Mutating a minibinder against Aliicoccus persicus arsenate reductase

The surface covered by the binder was a lysine-rich patch of helices and loops on arsenate reductase from Aliicoccus persicus. All structures and binding effects described here were computed, and none was measured.

Target sequence: MVKIYGYKKCSTCMKAKKFLSENNKDVTFIDMVEDRLDKDTISDVIAQSGEDIDSFFNTRGKKFKELELKDKLPAMSDDEKLDVLASDGMLIKRPITVSRDAVVIGFNENTYRETFKL

Starting binder, 64 residues: QSIEEFEEEMRKEFKKQLAFFKKKHPEYDLSKLDPNNPTDKDISKLQALMEYEGVEEDYIEKFQ

A model of the two together, with the target as the first chain:
């Protein structure tokens, strides 16, 4: 079973869902824009990924720019960063794909094939 | 949900987002993007433009 965290009208999220479904994966799609993720869920995904928490921010987004996070993130604690990510799903990179063994940030067919043995 | 249903959803959403983006940013020449039969590259290009120009947030507010 594979979870995709994203936004149901996001084209790259729809492509990820299509790609994994076509490759016979049981996909659960979680719309983190309509249903904000709680802080513990975000923390668990980041911990499983082994990636820096900064990698999870949607730096291209309007909300990221409006909150001036490029300049503020270096001075923020991880707990403050989690609070910001939990405040609005538009601040989180999408899609994020989670299985028992892996977390993949973004959509990439080659990465998916290697990660999920497709 | 079938693969065909996913594809139909993707085409409908692409067409709607393309129309919305063109209205907001008529300065872009997007004539090569086919609203009825977009390639994966077309879809990725529009998504990147929507994010870059901050249009995605506006789209979500209007159509959510």

The starting binder had no reliably predicted position on the target. Each trial made one mutation in the working design, the best sequence so far, and was compared with it.

Trial 1 made Gln17Asp in the binder's first helix, where the glutamine had no assignable partner. The modelled interface deteriorated. Placement remained uncertain, so no contact could explain the result.

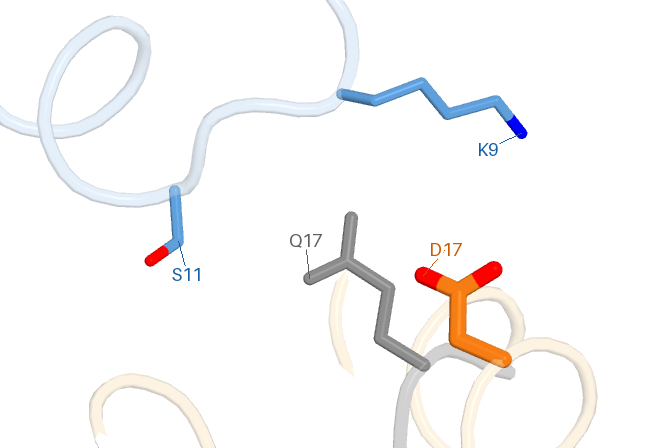
Gln17Asp near target Lys9 and Ser11, with the old side chain gray, the new one orange and target residues blue. In every panel, a dashed line is a polar contact in that particular model; some don't hold up in repeat predictions, and the text doesn't count them.

Trial 2 lengthened an acid in the second helix with Asp40Glu. The aspartate's contacts were unknown. This was predicted to weaken binding. The complex stayed unresolved, leaving the cause open.

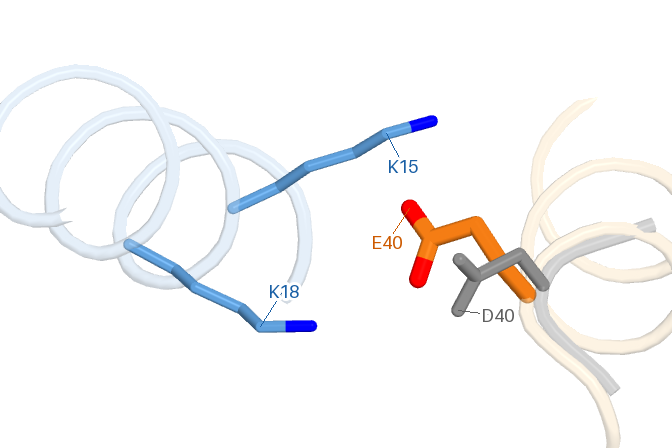
Asp40Glu near target Lys15 and Lys18, with the old binder superimposed on the new pose.

In trial 3, Phe6Tyr added a hydroxyl to a first-helix ring with no established contacts. The modelled interface was essentially unchanged. The binder still had no settled position, and phenylalanine stayed.

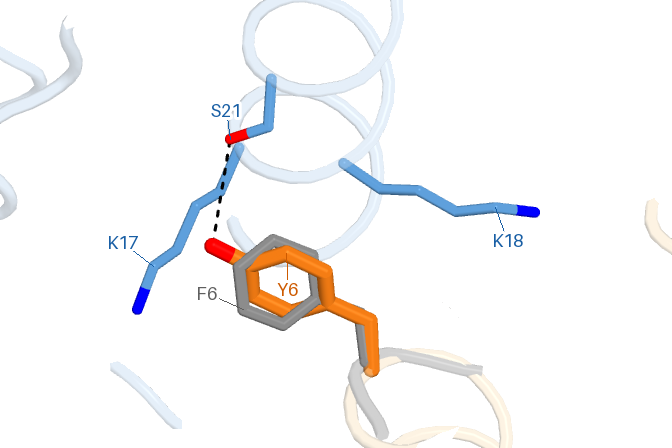
Phe6Tyr beside target Lys17, Lys18 and Ser21.

Trial 4 enlarged the same ring with Phe6Trp. Predicted binding held about level, and the mutation was set aside. Extra aromatic surface did not resolve the placement.

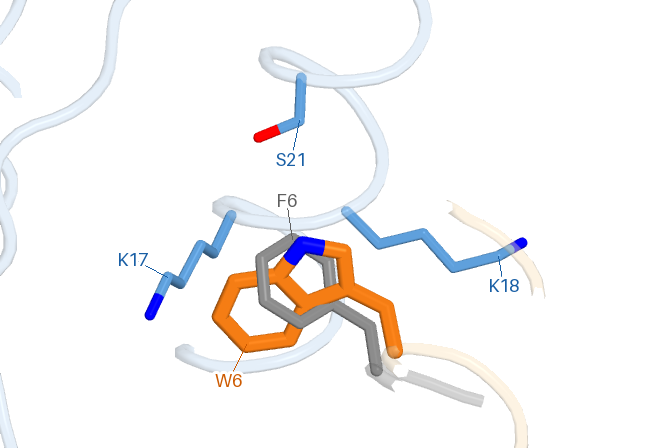
Phe6Trp beside target Lys17, Lys18 and Ser21.

Trial 5, Glu13Ala, removed a first-helix acid whose partners were undefined. The modelled interface deteriorated. Losing negative charge may have been costly against a basic surface, though no dependable pose supported this.

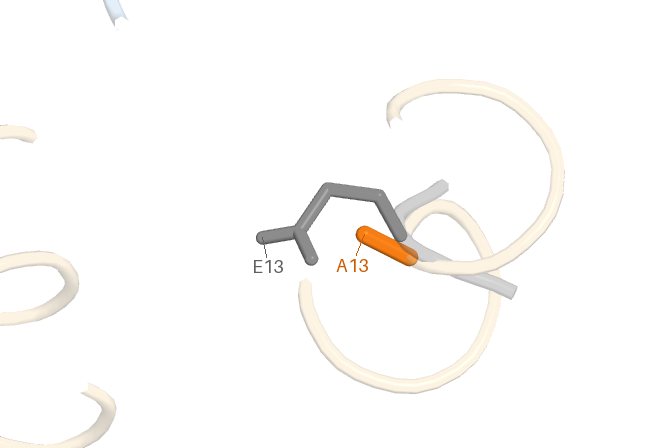
Glu13Ala, with the old binder superimposed and no target residue near enough to show.

Trial 6 returned to the unplaced phenylalanine with Phe6Pro. The mutation was predicted to weaken binding. No contacts could be assigned, but proline lacks a backbone amide hydrogen and may have disturbed the helix.

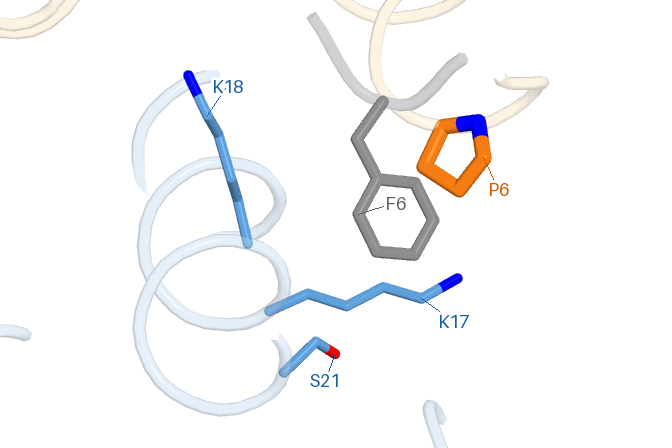
Phe6Pro near target Lys17, Lys18 and Ser21.

Trial 7 made Ala48Pro in the second helix, at another site without known partners. The modelled interface deteriorated. Placement was again uncertain, and helix distortion was a plausible cause.

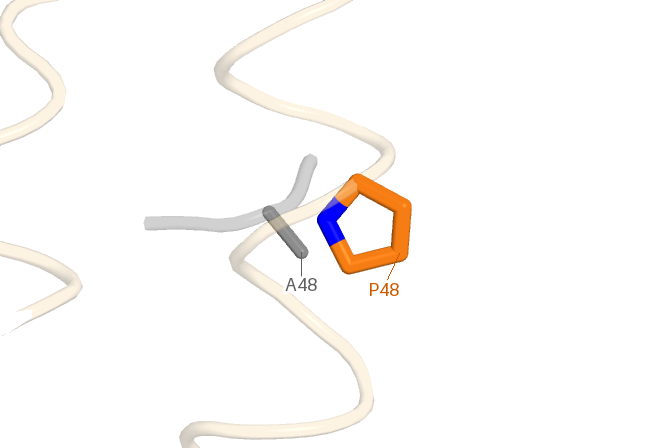
Ala48Pro, with the old binder superimposed and no target residue within range.

In trial 8, Asp58Glu extended a third-helix acid that had no defined contacts. Predicted binding stayed about the same. The glutamate found no consistent partner on the target, and the starting sequence remained the working design.

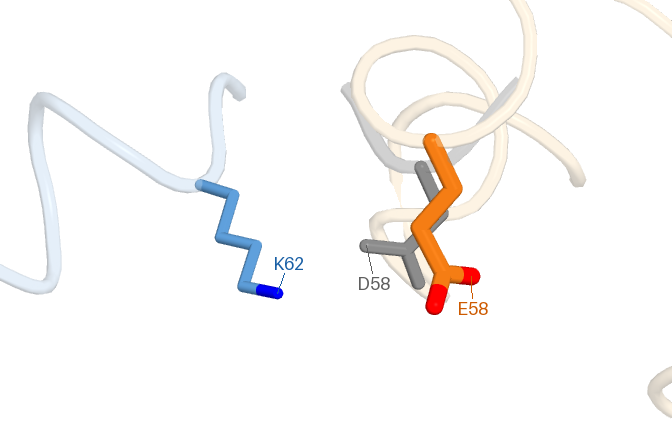
Asp58Glu near target Lys62.

Trial 9 shortened the binder's C-terminal residue with Gln64Asn. The glutamine could not be placed against the target. The modelled interface improved, and Asn64 entered the working design. The binder now had a defined pose, with the asparagine hydrogen-bonded to target Tyr7. The shorter, less flexible side chain may have helped fix this end of the chain.

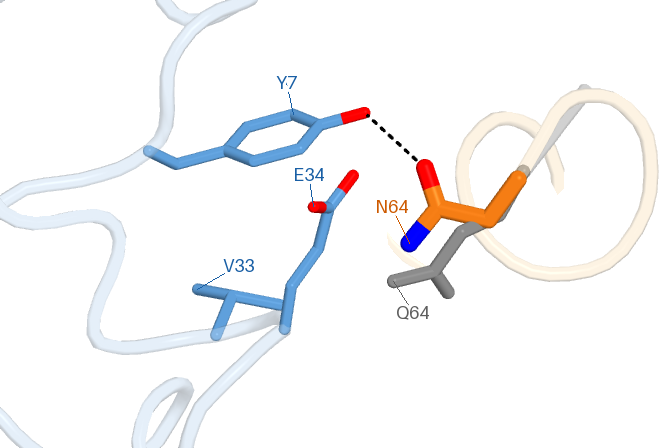
Gln64Asn with target Tyr7, Val33 and Glu34.

Trial 10 made Phe6Leu. In the working design, the ring lay against target Met14, Lys17 and Lys18. The change was predicted to strengthen binding and was carried forward. Leucine kept both lysine contacts and gave up Met14, while binder Gln1 gained a hydrogen bond to target Lys17. Lysines offer nonpolar stems, and a compact aliphatic group may have fitted them better than a ring.

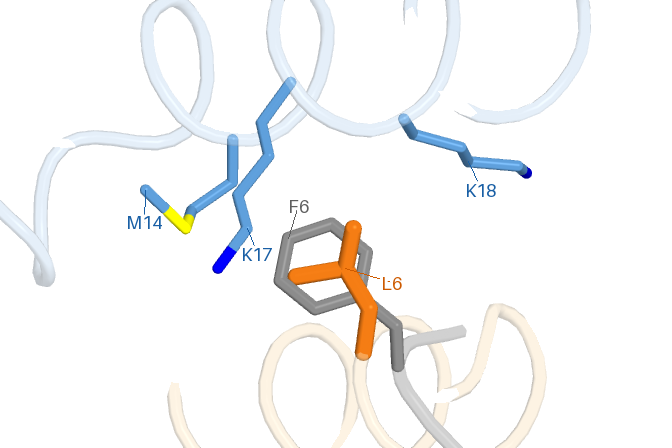
Phe6Leu with target Met14, Lys17 and Lys18.

Trial 11, Glu51Trp, replaced a second-helix acid that formed a salt bridge with target Arg60. The modelled interface deteriorated sharply. Tryptophan rested against the arginine but could not pair with its charge. Binder Asp40 gained a salt bridge to target Lys18, while binder Ile43 lost contact with target Lys15 and binder Glu57 lost its hydrogen bond to the target's Lys62 backbone. These scattered changes suggested that the bulky ring had shifted the binder.

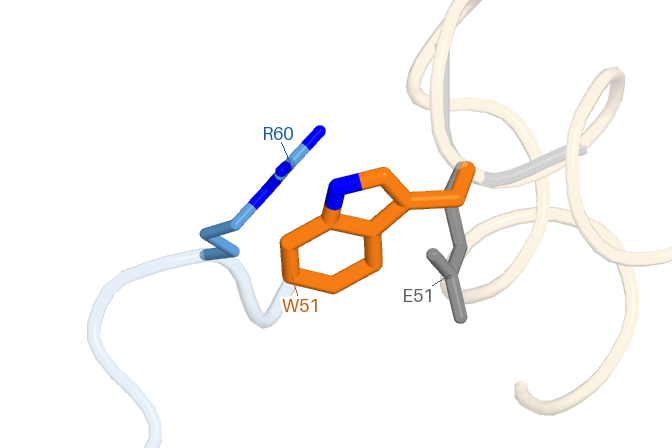
Glu51Trp at target Arg60, with the old binder superimposed.

Trial 12 made Glu57Ile in the third helix. The glutamate touched target Gly61, Lys62 and Met90 and hydrogen-bonded to the Lys62 backbone. This was predicted to weaken binding greatly. Isoleucine lay against target Tyr7 and Lys9 instead, and binder Asp58 lost its salt bridge to target Lys62. Without a side chain able to accept that hydrogen bond, the helix apparently lost its anchor.

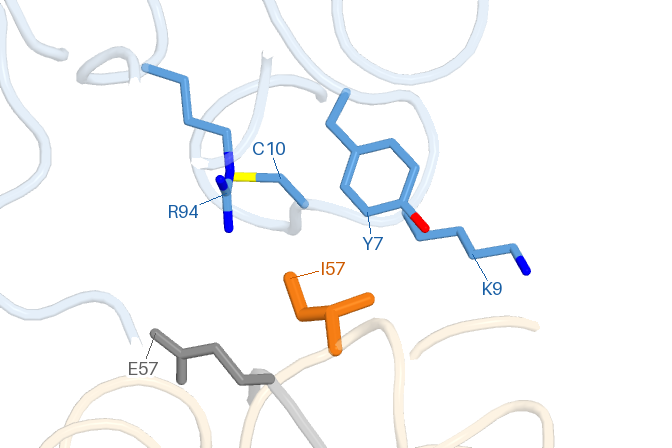
Glu57Ile with target Tyr7, Lys9, Cys10 and Arg94, and the old binder superimposed.

In trial 13, Ile60Ala trimmed a third-helix side chain that pressed against target Tyr7 and Met90. The modelled interface improved, and Ala60 joined the working design. Alanine only grazed those residues, but binder Gln47 gained contact with target Cys10, and binder Asn64 gained a hydrogen bond to target Lys9. Removing bulk probably let other residues settle closer.

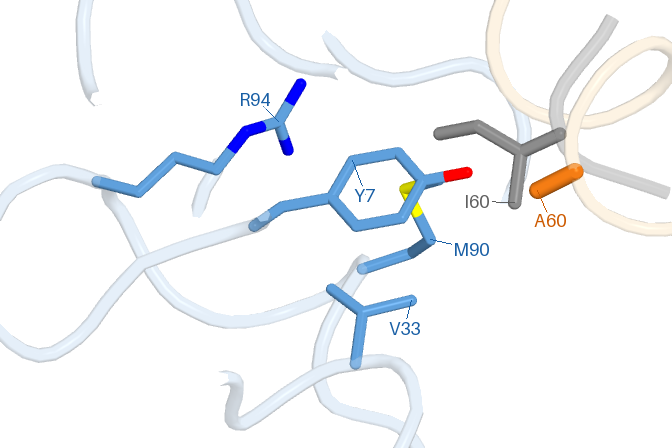
Ile60Ala with target Tyr7, Val33, Met90 and Arg94.

Trial 14, Glu56Trp, exchanged a third-helix acid that was salt-bridged to target Arg94. The mutation was predicted to weaken binding. Tryptophan spread across target Tyr7, Lys9, Cys10, Met90 and Arg94, and binder Ala60 moved against that tyrosine. However, the salt bridge disappeared, as did binder Asp40's backbone hydrogen bond to target Lys15 and the Gln47 and Asn64 contacts gained in trial 13. Broader packing apparently could not repay those losses.

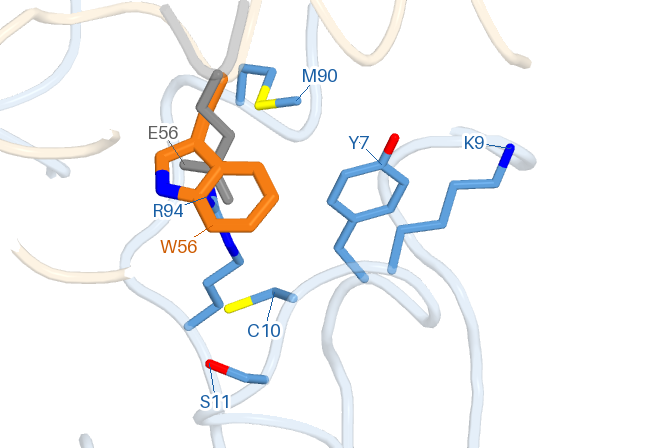
Glu56Trp among target Tyr7, Lys9, Cys10, Ser11, Met90 and Arg94.

Trial 15 reversed a charge with Glu13Lys, where the glutamate lay against target Lys9. The modelled interface deteriorated severely, and the binder could no longer be placed reliably. Repulsion between the lysines was a likely contributor. Together with the earlier alanine result, this suggested that the acid mattered even without a defined salt bridge.

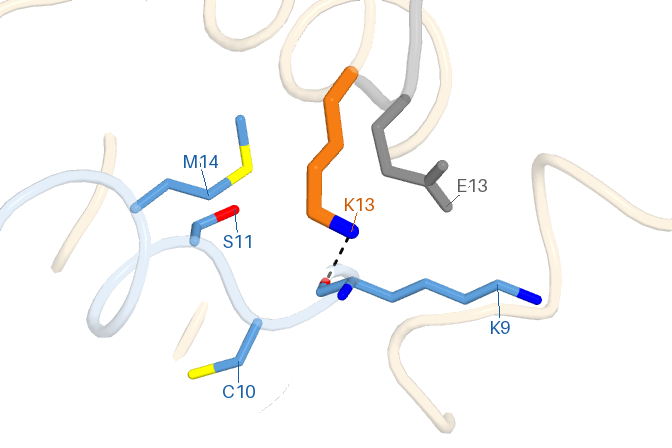
Glu13Lys near target Lys9, Cys10, Ser11 and Met14.

Trial 16 made Ser44Asp in the second helix, where the serine hydrogen-bonded to target Lys15. Predicted binding was little changed, so serine stayed. Aspartate formed a salt bridge with that lysine, but binder Asp40 lost its backbone hydrogen bond to it. The gain and loss may have cancelled.

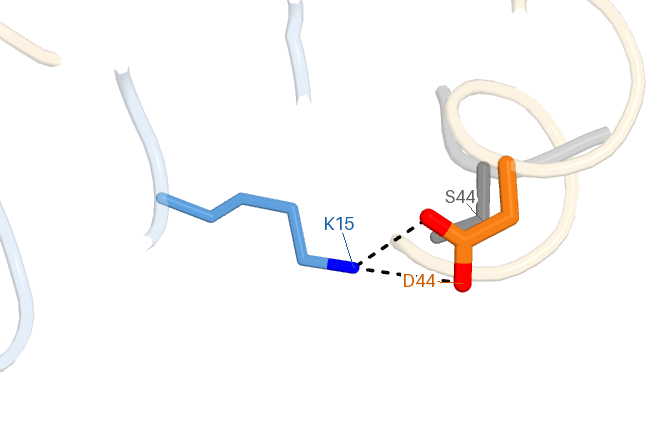
Ser44Asp at target Lys15.

Trial 17, Leu6Ala, shortened the side chain resting on target Lys17 and Lys18. It was predicted to weaken binding substantially, and the pose became uncertain. A methyl group was probably too small to cover the lysine stems. The position seemed to need moderate nonpolar bulk in an intact helix, though the larger rings and proline had been tried only before a pose emerged.

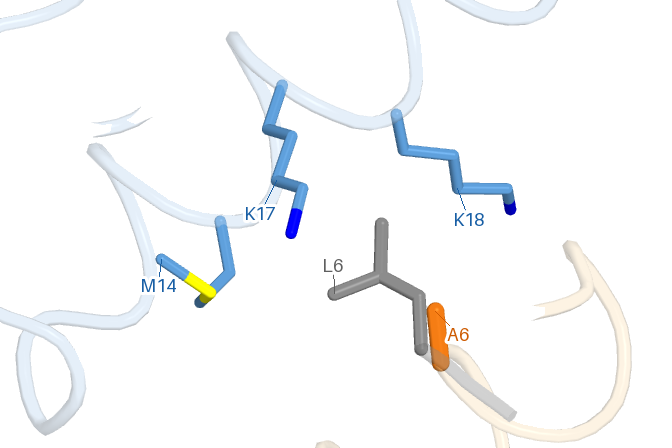
Leu6Ala near target Met14, Lys17 and Lys18.

Trial 18 made Phe63Ile at the end of the third helix, where the phenylalanine's backbone hydrogen-bonded to target Lys9. The modelled interface deteriorated. Isoleucine held no lasting target contact. Binder Asp40 also lost its backbone bond to target Lys15, binder Gln47 left target Cys10, and binder Asn64 lost its bond to target Tyr7. Since the original contact used the backbone, the effect was probably indirect, perhaps through β-branching that altered the helix end.

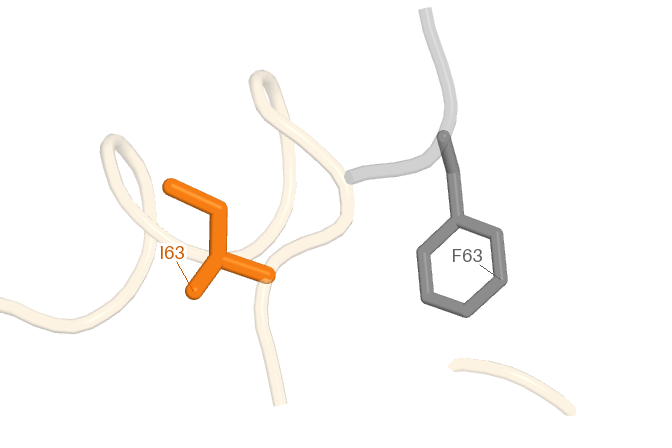
Phe63Ile, with the old binder superimposed and no target residue close enough to draw.

The best design was the one from trial 13, carrying Phe6Leu, Ile60Ala and Gln64Asn. Its modelled interface was confidently placed and greatly improved over the start.

Final binder: QSIEELEEEMRKEFKKQLAFFKKKHPEYDLSKLDPNNPTDKDISKLQALMEYEGVEEDYAEKFN

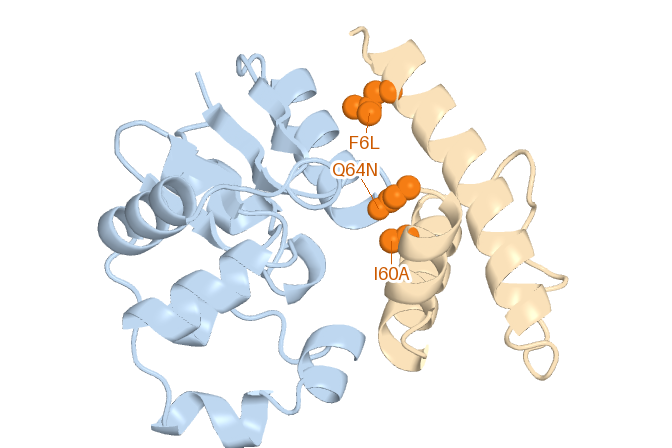
The final complex, with the target pale blue, the binder pale orange and the mutated side chains as orange spheres.

The predictions favored a binder that met this basic surface with acids and hydrogen-bonding groups. In the third helix, Glu56 paired with target Arg94, Asp58 paired with target Lys62, and Glu57 bonded to the backbone of target Lys62 and Lys63. At the terminus, they favored keeping Phe63, whose backbone bonded to target Lys9, and a short amide at 64 to reach target Tyr7 and Lys9. Position 60 did better with a small side chain.

The first helix was best served by a medium aliphatic residue at 6, against target Lys17 and Lys18, and an acid at 13, beside target Lys9. Binder Gln17 bonded to that lysine's backbone. Binder Ile3 and Met10 added nonpolar contact and Glu7 paired with target Lys18, though none of these was varied. In the second helix, Asp40, Ile43 and Ser44 gathered around target Lys15, with either serine or aspartate tolerated at 44, while Gln47 engaged target Cys10 and Ser11.

The predictions disfavored proline at the helical sites tried, positive charge at 13, alanine at 6, and hydrophobic replacements for the glutamates at 51, 56 and 57. Added packing did not compensate where it displaced the polar contacts that appeared to hold the binder in position.